Stepwise substitutions in a minibinder against alpha-ribazole phosphatase

The target was alpha-ribazole phosphatase from Thermonema.

Target sequence: MKLYCLRHTTIADKYKSLCYGQKDVPLEETLFEKELKSLQAWLPAAFDVLLYSPLQRCARLAERLPARQKMAIPALKELSFGEWEGVSWNDIPEEALTAWMQDYVHRQPPGGESYKQLCERLHTVIDYTLELKQETVAWVTHAGCMRALLHLLLQIPLPLTFFTNLNTPAVVVFECKDGDWFLDCWNPPL

Starting binder sequence: MKTYEELSPVEQRLLLFLFLARVQGEDAREAYEEYRAAVEAAGEELEDHETYEEANAALRSILSEQ

Folding the sequences together gives this model.
């Protein structure tokens, strides 16, 4: 099975400085068609199944990608930043950000998720994806989820997954062969 | 190698700024250069992490201990 993980297209400019997490921010409409075309050059003509985050920045992209079946999966949403969502990163208290940085794997933003909790919900989506028994599956999702797959599929330590670059939009391709996962492609220039 | 708590407040803020750049998917080298310029403009200095490579290695070391 090939798993195509797609990061959504560029978000509207006025939200770019905010911590948005699961806040349902809109796409930048002036870039959407160009970025969609760039993504499609790396994709098969159609997917067997496309799973997508219900957040509009992913769902809007998912609507435009050809697939035989499409399903919204809430567990594909970005990391919840809880009370920090909608706040400029510069306006979040530095002491709170520092405490979170020192153990973001286990610590939660106030009312949000730890990175470990994100991994736990993604594990269920990986199992569901494998049970589909399809040849080409897509996830339309977020950077936090795509980085977490390095840990969940390849056993890369969670802190090191943040030392990877992902563009907006981005393509990542994993392959599962006989229960073994391989990284075929990570964030190629589009 | 110093722990995060052993770093000066200026250097602690540098590492936090680099971490947040990575969380946001921004260029961490550019973030380092921005921060370094701001420290120099304020008349402060970085006694540790005089290069991006040093700062990035320190951040990686601190995060890998989790």
């Amino acid at each position: 099975m090939k798993l195509y993980c797609l990061r959504h297209t560029t978000i509207a400019d006025k939200y770019k400085s905010l911590c948005y997490g699961q806040k349902d921010v809109p796409l930048e409409e002036t870039l959407f068609e160009k970025e969609l075309k760039s993504l499609q050059a790396w994709l098969p003509a159609a997917f067997d199944v496309l799973l997508y985050s219900p957040l509009q920045r992913c769902a809007r992209l998912a609507e435009r990608l050809p697939a035989r079946q499409k399903m919204a999966i809430p567990a594909l949403k970005e990391l919840s930043f809880g009370e920090w969502e909608g706040v400029s990163w510069n306006d979040i208290p530095e002491e709170a950000l520092t405490a979170w940085m020192q153990d973001y794997v286990h610590r939660q933003p106030p009312g949000g998720e730890s990175y470990k909790q994100l991994c736990e919900r993604l594990h269920t989506v990986i199992d569901y994806t494998l049970e589909l028994k399809q040849e080409t599956v897509a996830w339309v999702t977020h950077a936090g989820c795509m980085r977490a797959l390095l840990h969940l599929l390849l056993q890369i330590p969670l802190p090191l997954t943040f030392f990877t670059n992902l563009n907006t939009p981005a393509v990542v391709v994993f392959e599962c062969k006989d229960g073994d996962w391989f990284l075929d492609c990570w964030n190629p220039p589009l | 190698m110093k722990t995060y708590e052993e770093l000066s407040p200026v250097e602690q803020r540098l590492l936090l700024f680099l971490f947040l750049a990575r969380v946001q998917g921004e260029d961490a080298r550019e973030a380092y250069e921005e921060y370094r310029a701001a420290v120099e403009a304020a008349g402060e200095e970085l006694e540790d992490h005089e290069t991006y490579e040093e700062a990035n290695a320190a951040l990686r070391s601190i995060l890998s201990e989790q």

All structures and binding effects described here were predicted by computer, and none was measured in a laboratory.

The first step changed Q to V at position 66 of the binder, and predicted affinity stayed about the same. At the end of the chain, Q66 had hydrogen bonded to the backbone of target M101 and Q102. Valine cannot make those side-chain bonds and instead rested against target D103 and V105, which suggests the bonds were dispensable. The starting design remained the running best.

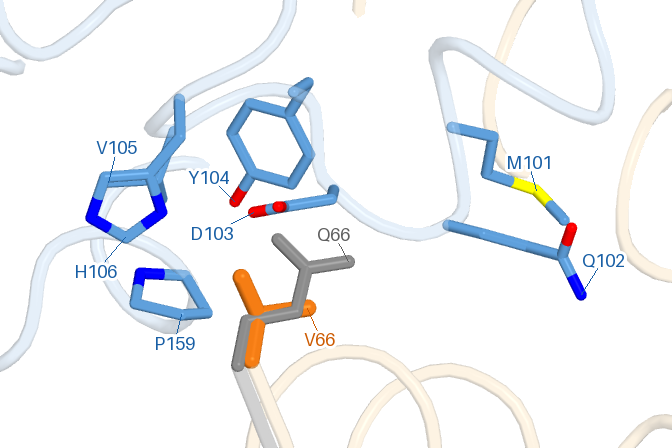
Q to V at position 66 near target M101, Q102, D103 and V105, with the old side chain gray, the new one orange and target residues blue. Only one of the repeated predictions is pictured each time, with dashes for its possible hydrogen bonds; the text counts only contacts that most of the models share.

Next came E to L at position 5 with R to N at position 22, a pair that was inferior by the score. In the opening loop, L5 lost the hydrogen bond that E5 had made to target Q102. In helix 1, N22 gave up the long arginine's contact with target F163, although its backbone bonded to target R147. Either loss could have been responsible, and neither substitution was kept.

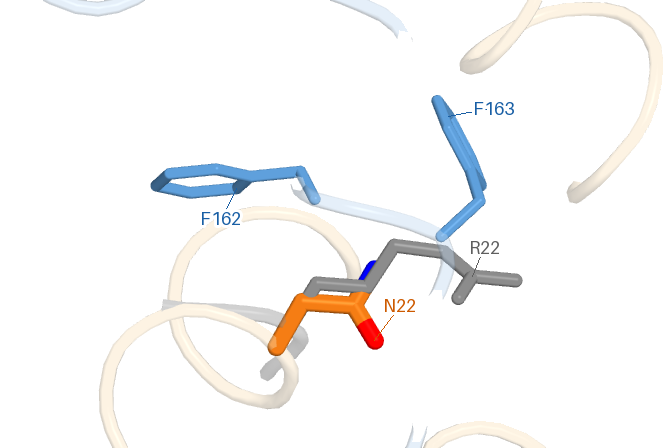
R to N at position 22, with target F162 and F163.

With L to K at position 63, predicted affinity decreased sharply. L63, in helix 3, had lain against target M101 and F163, and the lysine variant could not be placed reliably on the target. A charged side chain was probably a poor partner for those nonpolar residues.

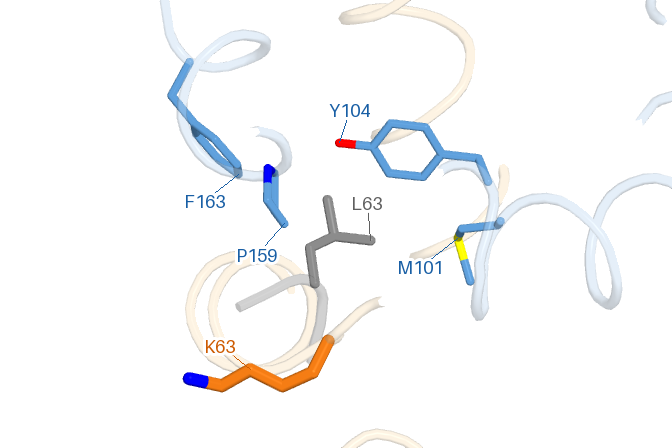
L to K at position 63, overlaid on the earlier pose beside target M101, Y104, P159 and F163.

The following step combined E to P at position 5, L to A at position 16, R to E at position 22 and L to E at position 63. The result was inferior by the score. P5 only grazed target Q102, and the small A16 in helix 1 kept target L97 and M101 but no longer reached E94. E22 contacted target F162 and R147, while E63 retained F163 and lost M101. The whole binder also shifted, so the cost could not be assigned to one substitution.

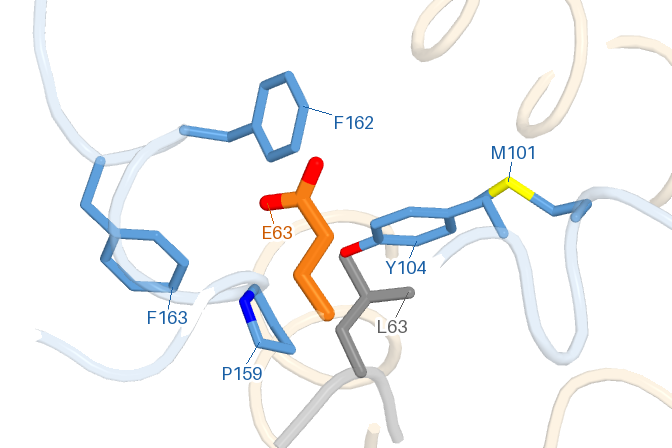
L to E at position 63, with target M101, Y104, F162 and F163.

Changing V to Q at position 23 along with Q to Y at position 66 decreased predicted affinity greatly, and no dependable pose emerged. V23, in helix 1, had nestled against target W89, W100 and F162. A longer, polar side chain plausibly suited those aromatic rings badly, though the bulky tyrosine at the chain's end may have contributed.

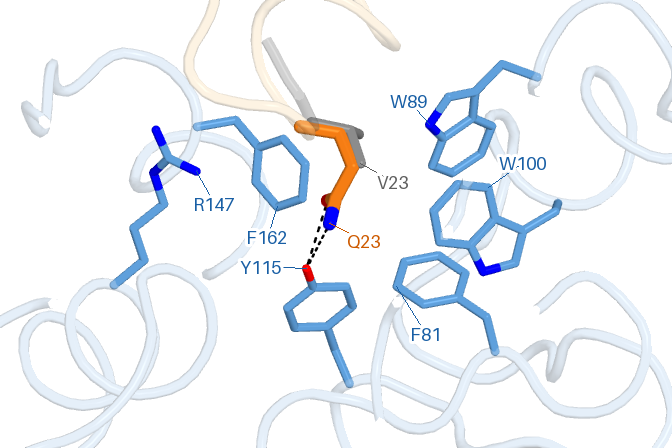
V to Q at position 23, with target F81, W89, W100 and F162.

Q to D at position 24, at the end of helix 1, was inferior by the score. Like glutamine, the aspartate lay against target W89, and it added a hydrogen bond to that residue and a backbone bond to target R7. These contacts did not explain the decline. One possibility is that the new bonds failed to repay the cost of drawing a charge away from water.

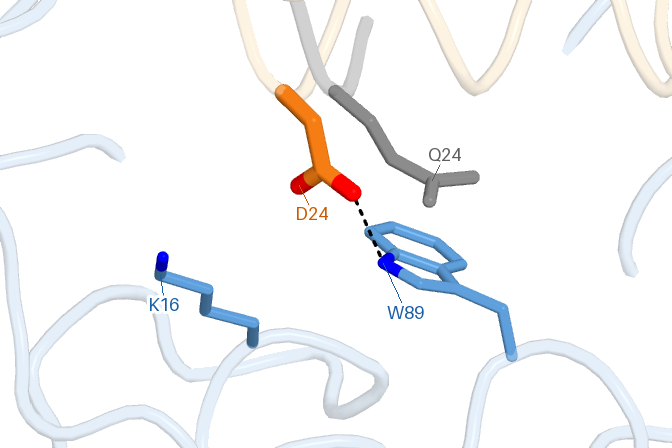
Q to D at position 24, with target K16 and W89.

Another step paired F to K at position 19 with L to F at position 20, and predicted affinity showed a large decrease. These helix 1 residues had covered a hydrophobic surface, F19 against target W100, M101 and Y104, and L20 against target W89 and L97. The variant had no trustworthy pose. Replacing a ring with a charge, crowding the neighboring site, or both could account for this.

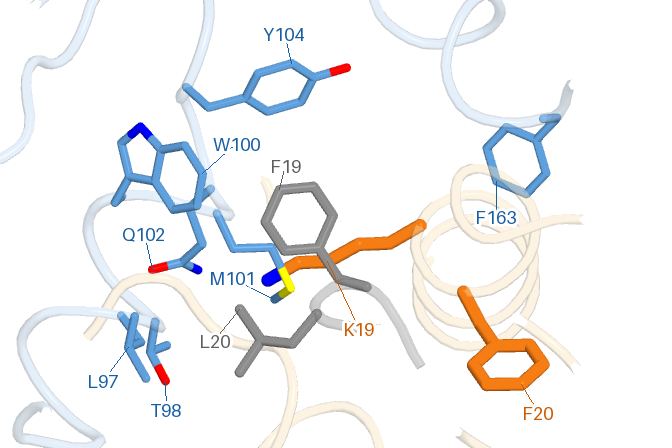
F to K at position 19 and L to F at position 20, overlaid on the earlier pose near target L97, W100, M101 and Y104.

L to F at position 15 left the score essentially level. Both side chains at this helix 1 position merely brushed target M101, so the larger ring apparently found nothing more to grip. It was not carried forward.

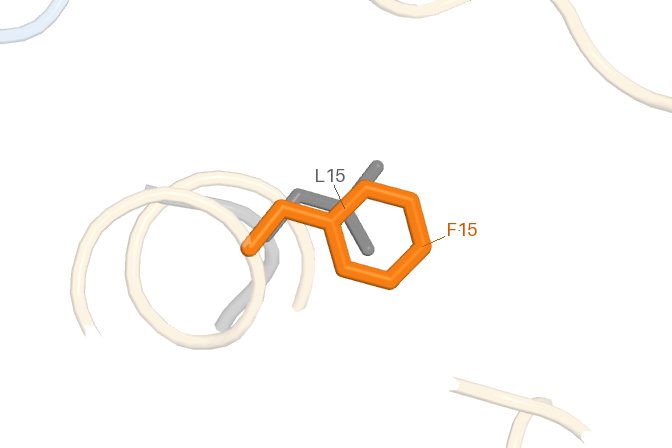
L to F at position 15, with no target residue near enough to be drawn.

On its own, F to M at position 19 was far inferior by the score, and the binder's placement became uncertain. Methionine is hydrophobic, but it is flexible and lacks a flat face. With the earlier lysine variant, this suggested that target W100, M101 and Y104 favored the shape of an aromatic ring over nonpolar character alone.

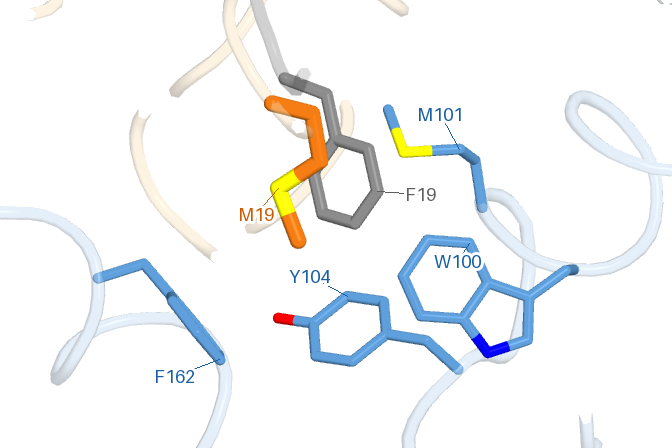
F to M at position 19, with target W100, M101, Y104 and F162.

L to W at position 15, N to T at position 56, S to M at position 64 and Q to F at position 66 then went in together. Predicted affinity decreased steeply. L15 had been only marginally in contact with target M101, as had the helix 3 residues N56 with target F163 and S64 with target P159 and L160. Added bulk around the rim may have obstructed binding, but without a reliable pose the cause stayed open.

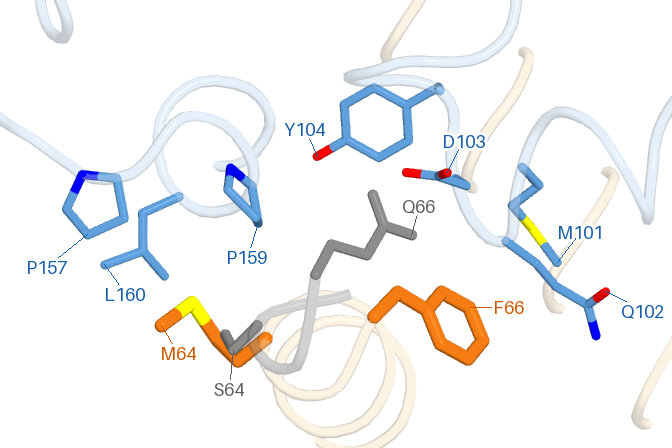
Q to F at position 66 and S to M at position 64, with target M101, Q102, D103, P159 and L160.

The next step made L to I at position 15 and L to M at position 20, and predicted affinity increased. I15 settled against target M101. M20 kept the leucine's contacts with target W89 and L97 and reached on to C19 and F81, as a longer, flexible side chain can. Elsewhere, binder Y4 gained a hydrogen bond to target T98, and binder F17 met target W89. Closer packing along helix 1 probably helped, though neither substitution was tested alone. Both entered the running best.

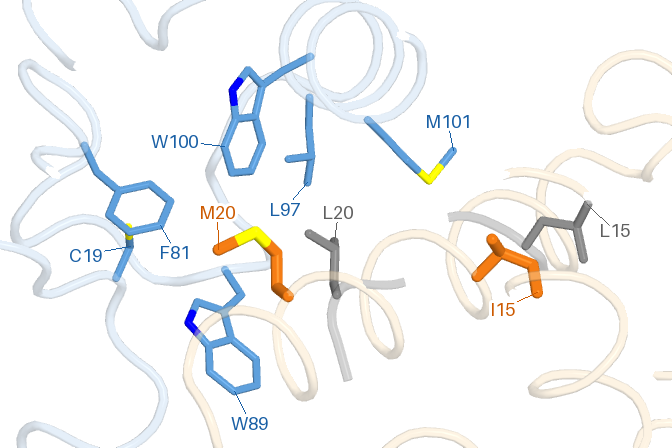
L to M at position 20 and L to I at position 15, with target C19, F81, W89, L97 and M101.

Against that new running best, L to I at position 63 proved inferior by the score. Both residues touched target F163, yet the distant binder residues F17, A21 and E26 lost contact with target W89. Isoleucine branches closer to the backbone and may have altered how the helices sat. Leucine was retained.

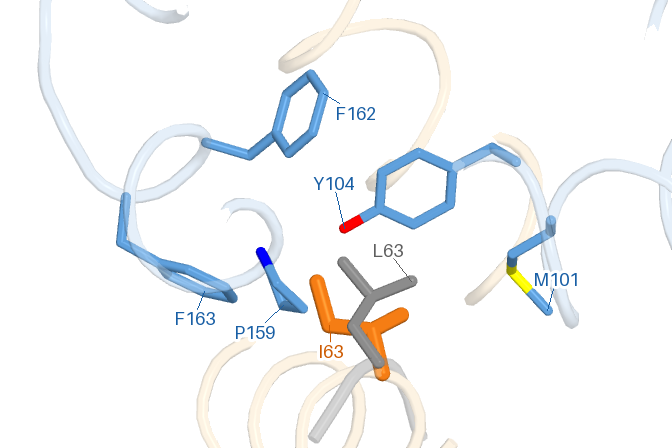
L to I at position 63, with target M101, Y104, F162 and F163.

After M to Q at position 20, predicted affinity was roughly unchanged. Glutamine lost target C19, F81 and L97, but stayed against W89 and hydrogen bonded to it, while binder R22 gained contacts with target F162 and N165. Those gains may have offset the lost packing, so a nonpolar residue did not appear essential here. The running best kept M20.

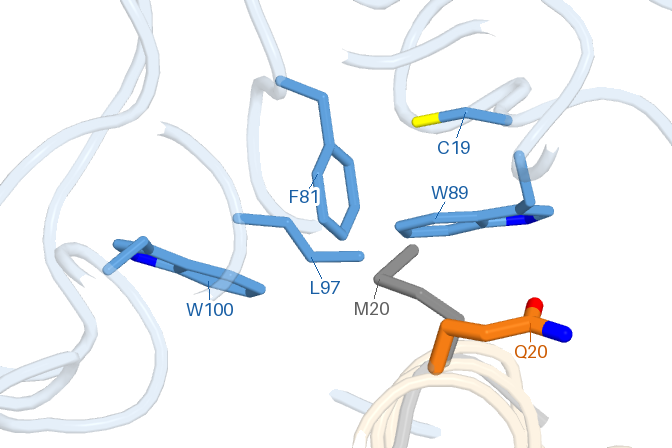
M to Q at position 20, with target C19, F81, W89 and L97.

The combination of L to F at position 16 and Q to E at position 24 was far inferior by the score and gave no credible pose. L16 had fitted against target E94, L97, T98 and M101, where a ring might have been too large. In the running best, Q24 hydrogen bonded to target W89 and to the backbone of target K16, L18 and Y20. Glutamate cannot donate hydrogen bonds as an amide does. A penalty for acid here would agree with the aspartate result, but the two substitutions were not separated.

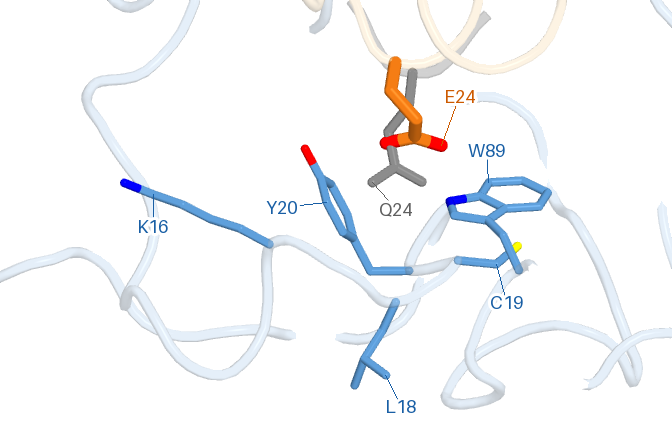
Q to E at position 24, with target K16, L18, Y20 and W89.

G to A at position 25, in the loop after helix 1, increased predicted affinity. The backbone bond to target R7 persisted. Binder F19 and R22 gained packing against target F162, and the V23 backbone bonded to target R147, although R22 lost a hydrogen bond to F162 and binder Y35 left target N90. Alanine restricts the backbone more than glycine and may have steadied this turn. A25 joined the running best.

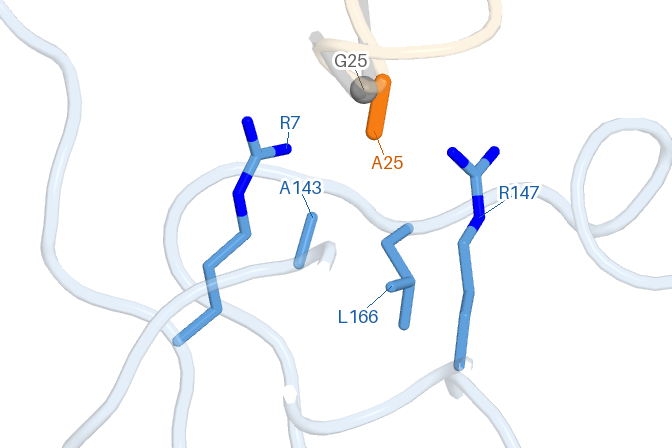
G to A at position 25, with target R7, A143, R147 and L166.

Then came Q to R at position 12, F to T at position 17, N to I at position 56 and S to R at position 61. This variant was superior by the score. In helix 1, R12 turned a glancing contact with target E94 into a salt bridge, and T17 stayed against target W89 while its hydroxyl bonded to N90. In helix 3, I56 scarcely met target F163, and R61 had no lasting contact. Binder R22 bonded to the backbone of target F162 and T164, despite approaching the like-charged R147. The new polar contacts were a plausible source of the gain, but no substitution was isolated. All four were kept.

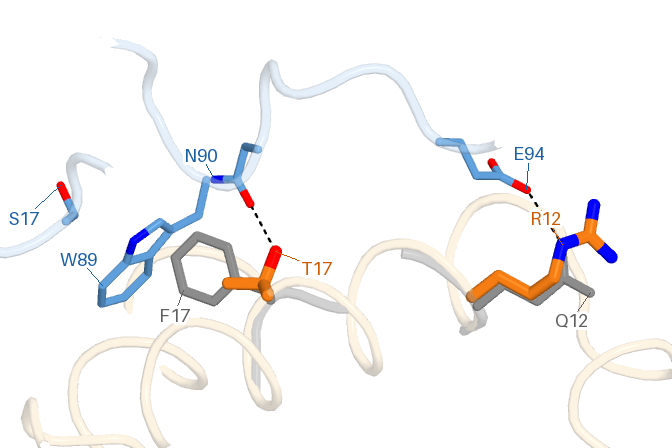
F to T at position 17 and Q to R at position 12, with target W89, N90 and E94.

That design was the best overall, far superior to the start by the score, with a confidently predicted interface. It carried R12, I15, T17, M20, A25, I56 and R61.

Final binder sequence: MKTYEELSPVERRLILTLFMARVQAEDAREAYEEYRAAVEAAGEELEDHETYEEAIAALRRILSEQ

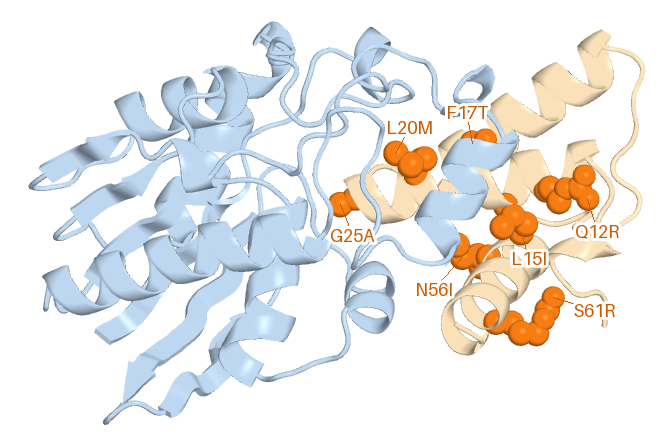
The whole final complex, with the target pale blue, the binder pale orange and side chains differing from the start as orange spheres.

Overall, the predictions favored a binder whose helix 1 covered the target's hydrophobic surface. Its best-supported features were an aromatic F19 against target W100, M101 and Y104, a neutral amide at position 24 beside target W89, alanine at position 25, and leucine at position 63 of helix 3 against target F163. Modest nonpolar side chains at binder positions 15, 16 and 23, and the polar partners R12 and T17 for target E94 and N90, also looked suitable, on evidence from combined substitutions. Position 20 accepted methionine or glutamine, and position 66 tolerated valine. The predictions argued against removing the ring at position 19, acids at position 24, charge or isoleucine at position 63, and, less certainly, several bulky additions around the rim at once.